Designing a minibinder against TM_1570

The target is TM_1570, an uncharacterized protein from Thermotoga maritima.

Target sequence: MLEKVYVALIHYPIKGKDGSIISTAVTNLDVHDIARTARTYNLKGYYIVTNLRAQQDMVSKMLKFWREGFGSRYNPSRAESLKLVKLKSYLEDVLEDIESVEGERPLIFFTSAKKRENDISFEEGRRIIIETEKPVLILLGTGWGLPDEILEISDYVLEPIRAQSDFNHLSVRAAAAIIIDRLIGENYARRD

Starting binder sequence: YIFSDDDADEILDLLSDLFGDAVSIEIIERKTIDADGNTALAVARISDADGERAYAAVVQSAEDSGGSFDPDAALIWFYDEKDFEKLR

Co-folded model of the target and the binder:
Amino acid sequence: MLEKVYVALIHYPIKGKDGSIISTAVTNLDVHDIARTARTYNLKGYYIVTNLRAQQDMVSKMLKFWREGFGSRYNPSRAESLKLVKLKSYLEDVLEDIESVEGERPLIFFTSAKKRENDISFEEGRRIIIETEKPVLILLGTGWGLPDEILEISDYVLEPIRAQSDFNHLSVRAAAAIIIDRLIGENYARRD
Amino acid sequence: YIFSDDDADEILDLLSDLFGDAVSIEIIERKTIDADGNTALAVARISDADGERAYAAVVQSAEDSGGSFDPDAALIWFYDEKDFEKLR
């Protein structure tokens, strides 16, 4: 169901460099750019997941400013894209919110910069999204990636973005755009 | 750690991209804000042609910046004028 696709940017739990579980900081560019991508591809929602209250306060104030405040007057397209954004403390809160809106829990797509055993191709992921009656949630990680506890609850693991090289250091904003385009983009980018 | 003049120029570029050409943007303050001297703050004032104002507080640690402003690691708080006045 292409009309029931969601993306979540996970700032907690995230792997740190040493393998520990950390929170990462939410950046303005990630909020704005992924929201614009999500709106462009007509996703149903974009969740930002952070357990840190200072980060929640920053995001809430940013959203208010750009949706309703000074910012909305000078960039209405940005205000439109930011309407997709919902702030949640934990991934379970996202799953509960999607269930409340859609009537059932989503299929969860885990993403990683590294090749994983039993990952699925973007082509297979697209087929699943088109054929399922369930909502779909695509998880994006920050820092050193999504931890195994998130993998354990995921229904599918997407193959990593690969091109002509082993250099794999895309920003999450760029990775999000590529993943979303590969999974659903043909329905929106064709012929125009 | 404190934002240099070059960092301030990059901050203005970032903010101009977010707001567009219909406003003027001015850095009104730059300082270090943590006890260890590790975190830089810049405050920008955004003004439209009618004289209405908004503010941005741009924060970045030396750890995140690698020695100069990095827009991918910056934290930015936006305030309407009345909300900013409450902070003073």
């Amino acid at each position: 169901m292409l009309e029931k696709v969601y993306v979540a940017l996970i700032h907690y739990p995230i792997k740190g460099k040493d393998g520990s579980i950390i929170s990462t900081a939410v950046t303005n560019l990630d909020v704005h750019d992924i929201a614009r991508t999500a709106r462009t591809y007509n996703l149903k929602g974009y969740y930002i997941v952070t357990n840190l209250r200072a980060q929640q306060d920053m995001v809430s104030k940013m959203l208010k400013f750009w949706r309703e405040g000074f910012g909305s007057r000078y960039n209405p397209s940005r205000a439109e894209s930011l309407k997709l954004v919902k702030l949640k403390s934990y991934l379970e809160d996202v799953l509960e919110d999607i269930e409340s809106v859609e009537g059932e829990r989503p299929l969860i797509f885990f993403t990683s910069a590294k090749k994983r055993e039993n990952d699925i191709s973007f082509e297979e992921g697209r087929r699943i999204i088109i054929e399922t009656e369930k909502p779909v949630l695509i998880l994006l990680g920050t820092g050193w990636g999504l931890p195994d506890e998130i993998l354990e609850i995921s229904d599918y693991v997407l193959e990593p973005i690969r091109a002509q090289s082993d250099f794999n250091h895309l920003s999450v904003r760029a990775a999000a755009a590529i993943i979303i385009d590969r999974l659903i983009g043909e329905n929106y980018a064709r012929r125009d | 750690y404190i934002f240099s003049d070059d960092d301030a120029d990059e901050i203005l570029d970032l903010l101009s991209d977010l707001f567009g050409d219909a406003v003027s943007i001015e850095i009104i303050e730059r300082k270090t804000i943590d006890a260890d001297g590790n975190t830089a703050l810049a405050v920008a004032r955004i003004s439209d042609a009618d004289g209405e104002r908004a503010y941005a507080a741009v924060v970045q640690s030396a750890e995140d910046s690698g020695g100069s402003f990095d827009p991918d690691a910056a934290l930015i708080w936006f305030y309407d004028e009345k909300d900013f006045e409450k902070l003073r």

Every structure here is computed rather than measured, and every statement about binding is a prediction from a modeled interface.

The first mutant changes the binder by Asp17→Ile, Ile76→His and Trp77→Met, and is predicted to weaken binding. In the starting design, Ile76 and Trp77 on the fourth strand rest against the target's Asn28 and Met58, while Asp17 on the first helix only grazes target Arg78. The mutant cannot be placed reliably, so no contacts explain the loss. The starting design remains the current lead.

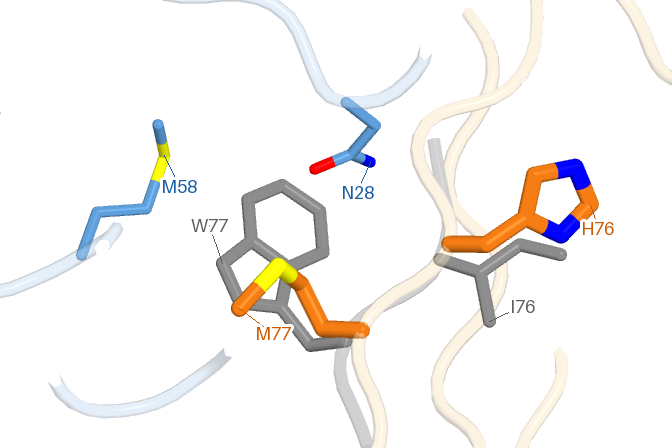
Ile76→His and Trp77→Met near target Asn28 and Met58, with the old binder overlaid on the new pose, old side chains in gray, new ones in orange and target residues in blue. Only one of the repeated predictions is pictured each time, with dashes for its possible hydrogen bonds; only those that persist from model to model count as bonds in the text.

Leu18→Phe with Glu52→Gly leaves predicted binding about the same. On the first helix, Phe18 keeps leucine's contacts with target His32 and Trp66 and also reaches Asn28. On the third strand, Gly52 gives up a salt bridge to target Arg73. The effects may cancel, or both may be small, and neither change is kept.

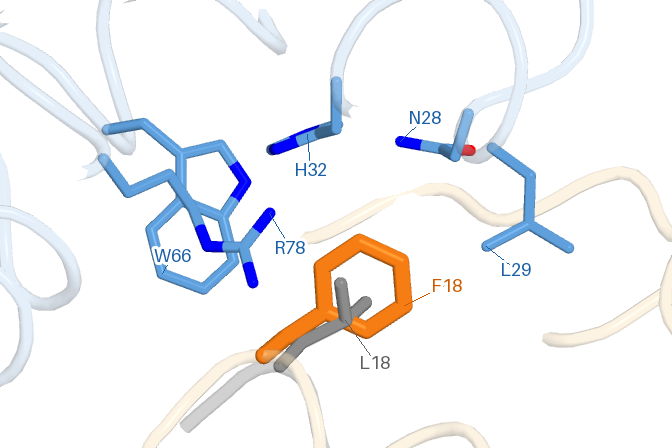
Leu18→Phe among target Asn28, Leu29, His32, Trp66 and Arg78.

Leu18→Tyr alone makes no real difference to predicted binding. Tyr18 lies against target His32, Trp66 and Arg78 and adds a hydrogen bond to Asn28, while the binder's Glu52 loses its salt bridge. This site seems to accept an aromatic ring without rewarding it, and the current lead stands.

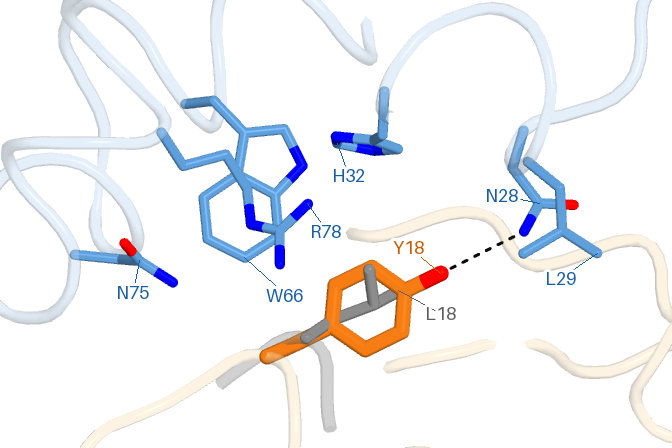
Leu18→Tyr beside target Asn28, His32, Trp66, Asn75 and Arg78.

Combining Glu52→Gln, Asp72→Ile and Trp77→Tyr gives a predicted loss. The changes remove the negative charges that pair with target Arg73 and Arg173 and shrink the ring covering target Met58. Any of these could matter, but the mutant has no dependable pose to inspect, and it is dropped.

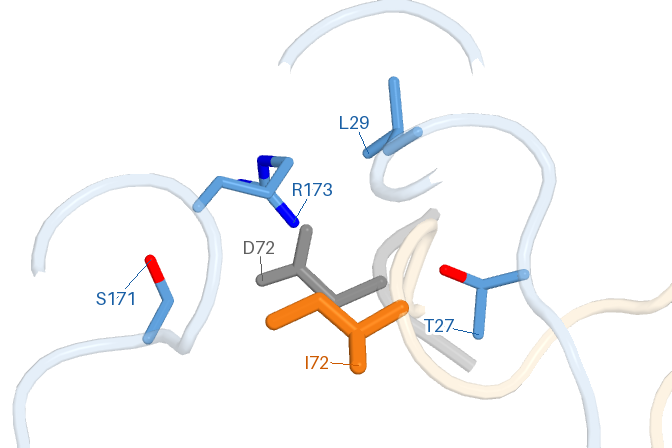
Asp72→Ile with target Thr27, Leu29, Ser171 and Arg173.

With Ile2→Val, Glu52→Asp and Ser68→Glu, predicted binding holds level. Binder loop positions 2 and 68 make no lasting contact before or after. The shorter Asp52 still pairs with target Arg73 and also touches Phe70, although the binder's Asp48 lets go of target Tyr74. None of the changes is carried forward.

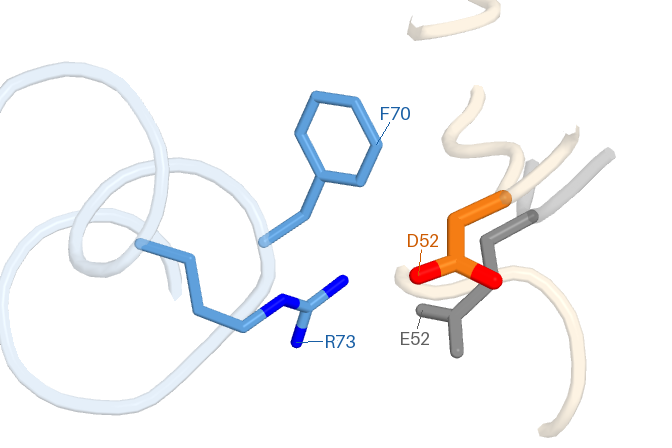
Glu52→Asp next to target Phe70 and Arg73.

Leu18→Tyr, Arg53→Lys and Phe78→Trp together bring a large predicted gain. On the fourth strand, Trp78 keeps phenylalanine's contacts with target Phe65 and Trp66 and extends to Met62, and its neighbor Tyr79 now meets target Lys61. Tyr18 sits against target Trp66 and Arg78, while binder position 53 only brushes target Phe70 either way.

Since Tyr18 alone is neutral, the likeliest explanation is that tryptophan's larger ring covers this hydrophobic patch more fully, though that change is not isolated. The mutant becomes the current lead with all three changes.

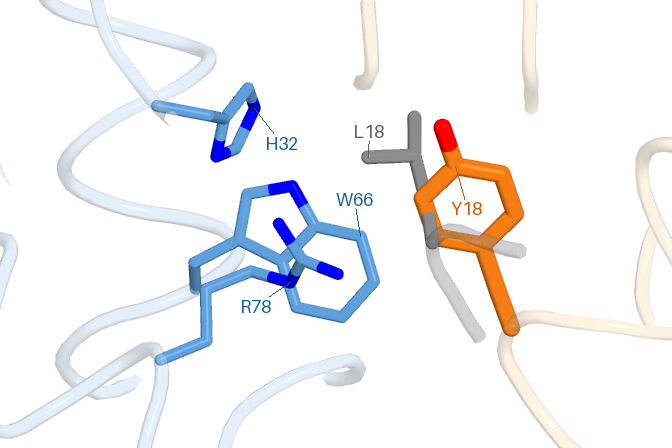
Leu18→Tyr with target His32, Trp66 and Arg78.

Adding Leu75→Gln and Glu85→Asp is predicted to strengthen binding. Leu75, on the fourth strand, only skims target Thr27 and Asn28. Gln75 uses its amide to hydrogen bond with target Gln55 and the backbone of Val26, and it leans on Met58. Position 85, on the binder's second helix, has no stable contact in either form. The new contacts center on position 75, but that does not establish the cause. Both changes join the current lead.

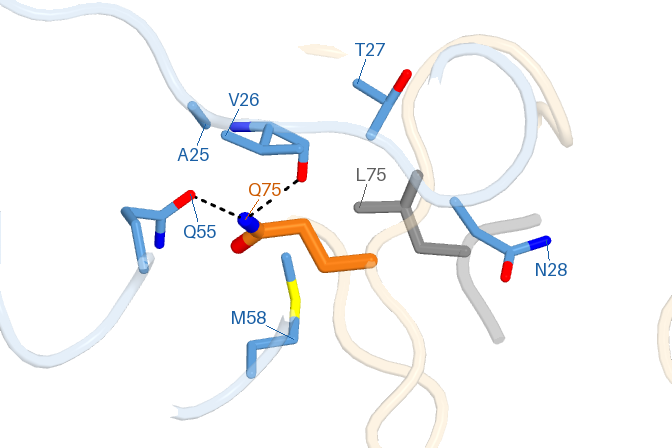
Leu75→Gln among target Ala25, Val26, Thr27, Asn28, Gln55 and Met58.

The next mutant carries Ala73→Thr, Trp78→Phe and Asp80→Glu, and the result is a large predicted loss. Phe78 still meets target Phe65 and Trp66, but it no longer reaches Met62 and lacks the ring NH for the hydrogen bond that Trp78 makes to target Asn28 in the current lead. Glu80 keeps a hydrogen bond to the backbone of target Phe70 but leaves Gly69, and binder position 73 stays marginal. Losing tryptophan is the most plausible cause, though the other changes may contribute. The current lead is retained.

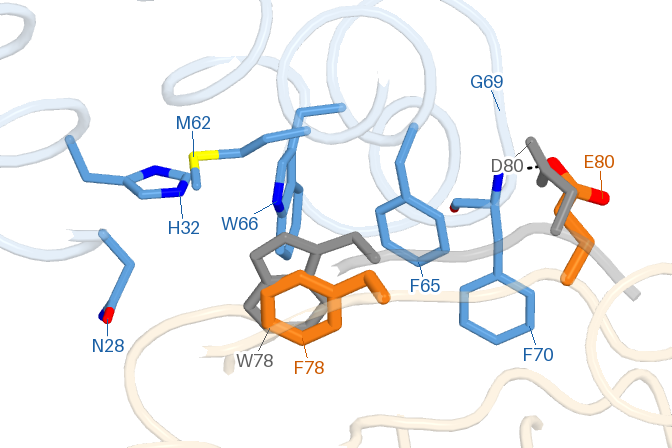
Trp78→Phe and Asp80→Glu with target Asn28, Met62, Phe65, Trp66, Gly69 and Phe70.

Tyr18→Met on its own yields a slight predicted gain. Methionine gives up the hydrogen bond to target Asn28 but stays against His32, Trp66 and Arg78. Nearby, the binder's Leu14 settles onto target Leu29, and its Val23 onto target Tyr74. A flexible, unbranched side chain may fill the site while letting its neighbors seat a little better. Met18 enters the current lead.

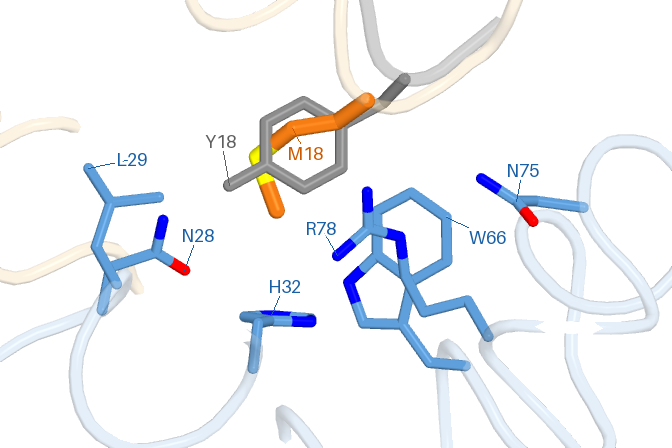
Tyr18→Met amid target Asn28, Leu29, His32, Trp66, Asn75 and Arg78.

After Asp83→Glu, predicted binding is essentially unchanged. This acid on the second helix switches its salt bridge from target Lys64 to Lys61, and the binder's Trp78 and Asp80 lose their hydrogen bonds to the target. Either lysine appears to be an adequate partner, and the current lead keeps Asp83.

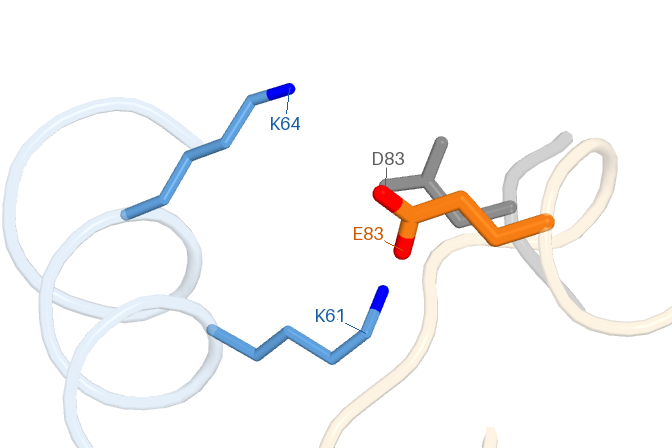
Asp83→Glu near target Lys61 and Lys64.

Glu52→Gly, Ile76→Phe and Trp77→Tyr are together predicted to weaken binding. The new rings still touch target Asn28 and Met58, but Asn28 loses its hydrogen bonds to the binder's Trp78 and Ala74 backbone. The salt bridge to target Arg73 also goes. Because Gly52 is tolerated in an earlier mutant, suspicion falls on the strand changes, which may disturb the fit around target Asn28. The mutant is set aside.

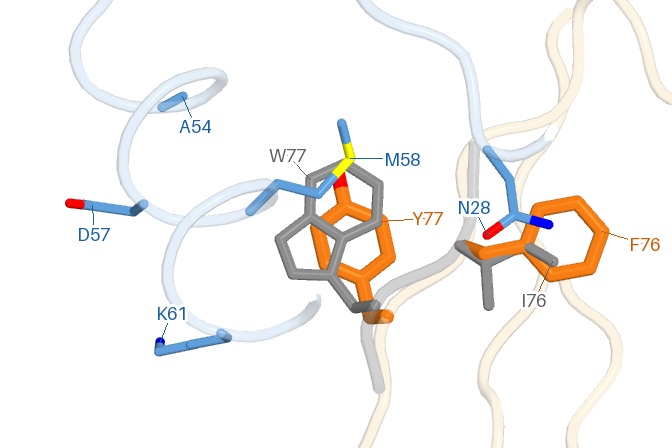
Ile76→Phe and Trp77→Tyr with target Asn28, Ala54, Asp57, Met58 and Lys61.

Pairing Met18→Gly with Val23→Glu produces a large predicted loss. Glycine has no side chain to lay against target His32, Trp66 and Arg78, and it tends to destabilize helices. In the following loop, Glu23 forfeits valine's contacts with target Phe70 and Tyr74, an aromatic surface poorly suited to a carboxylate. Both changes remove nonpolar contact, so either could be responsible, and neither is kept.

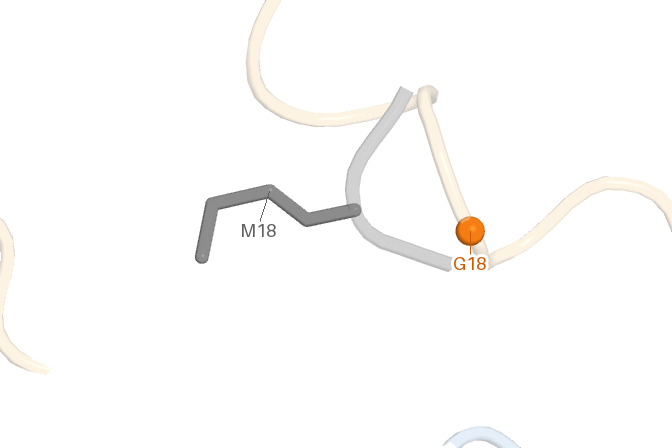
Met18→Gly, with the old binder overlaid on the new pose.

Met18→Phe, Gln75→Leu and Trp78→Phe are predicted to weaken binding sharply. Phe18 retains methionine's partners, but Leu75 loses glutamine's hydrogen bonds and makes only glancing contact. Phe78 again falls short of target Met62 and loses the bond to Asn28. That change is shared with an earlier large loss, which adds to the case for tryptophan without proving it. The current lead stays.

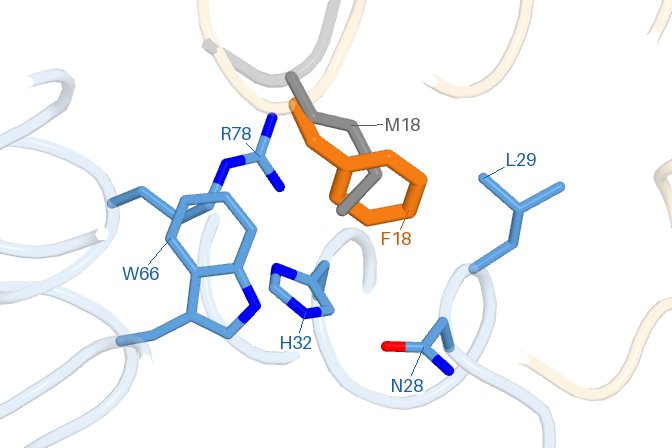
Met18→Phe among target Asn28, Leu29, His32, Trp66 and Arg78.

For Asp48→Leu with Trp78→Glu, the prediction is a large loss. Asp48, on the second strand, lies against target Phe70 and Tyr74 and forms a hydrogen bond with the tyrosine that a leucine side chain cannot make. Glu78 would bring a charge to the hydrophobic patch of target Met62, Phe65 and Trp66. Both look unfavorable chemically, but the model finds no trustworthy pose to confirm this, and the mutant is discarded.

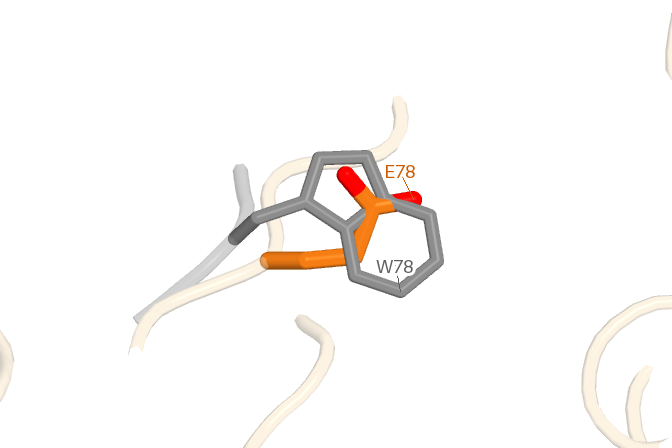
Trp78→Glu, with the old binder overlaid on the new pose.

Gln75→Leu by itself leaves predicted binding about where it was. Leucine trades the hydrogen bonds to target Val26 and Gln55 for packing against Ala25 and Thr27, and still touches Met58. Those bonds therefore seem replaceable, which cautions against crediting the earlier gain to glutamine alone. It also makes Leu75 a less likely cause of the loss seen alongside Phe18 and Phe78. The current lead keeps Gln75.

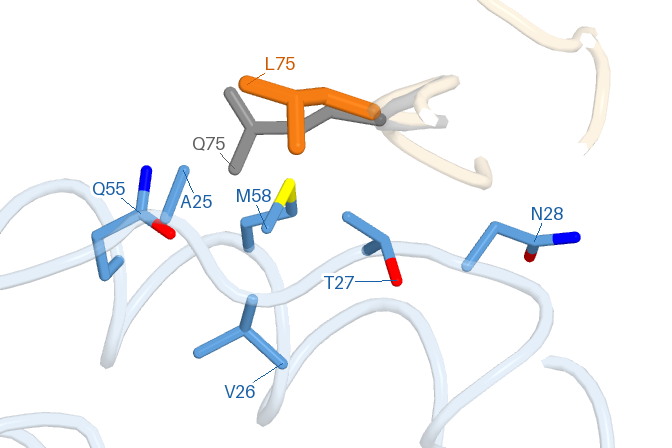
Gln75→Leu among target Ala25, Val26, Thr27, Asn28, Gln55 and Met58.

The best design overall carries Leu18→Met, Arg53→Lys, Leu75→Gln, Phe78→Trp and Glu85→Asp, for a large predicted gain over the start.

Final binder sequence: YIFSDDDADEILDLLSDMFGDAVSIEIIERKTIDADGNTALAVARISDADGEKAYAAVVQSAEDSGGSFDPDAAQIWWYDEKDFDKLR

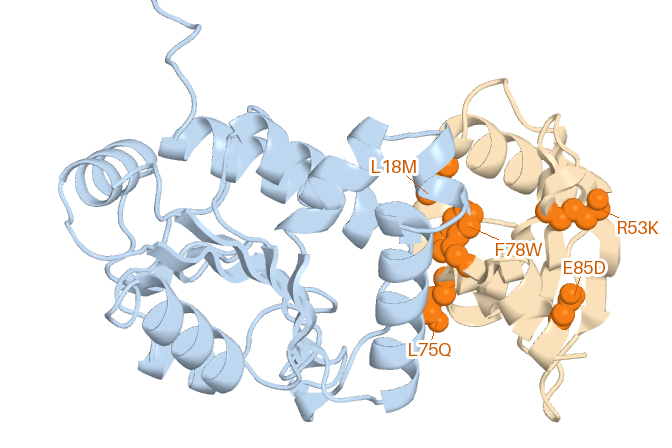
The whole final complex, with the target in pale blue, the binder in pale orange and side chains that differ from the start as orange spheres.

The predictions favor a binder that covers the target's hydrophobic surface at Met62, Phe65, Trp66, Phe70 and Tyr74. Tryptophan at binder position 78 appears central, combining a broad ring with a hydrogen bond to target Asn28, although it is never changed alone. Position 18 suits a sizable, mostly nonpolar side chain, with methionine slightly ahead of tyrosine. The binder's Phe19, Val23, Ile46 and Asp48 complete the cover, while its Ile76 and Trp77 seat the fourth strand against target Asn28 and Met58.

The edges allow more choice. Acids at binder positions 52, 72 and 83 pair with target arginines and lysines, and either aspartate or glutamate serves at 52 and 83. Position 75 accepts glutamine or leucine. The predictions disfavor mutants that shrink or charge position 78, replace Ile76 or Trp77, lose Asp48 or Asp72, or combine glycine at 18 with a charge at 23, though each of these warnings rests on changes made in combination.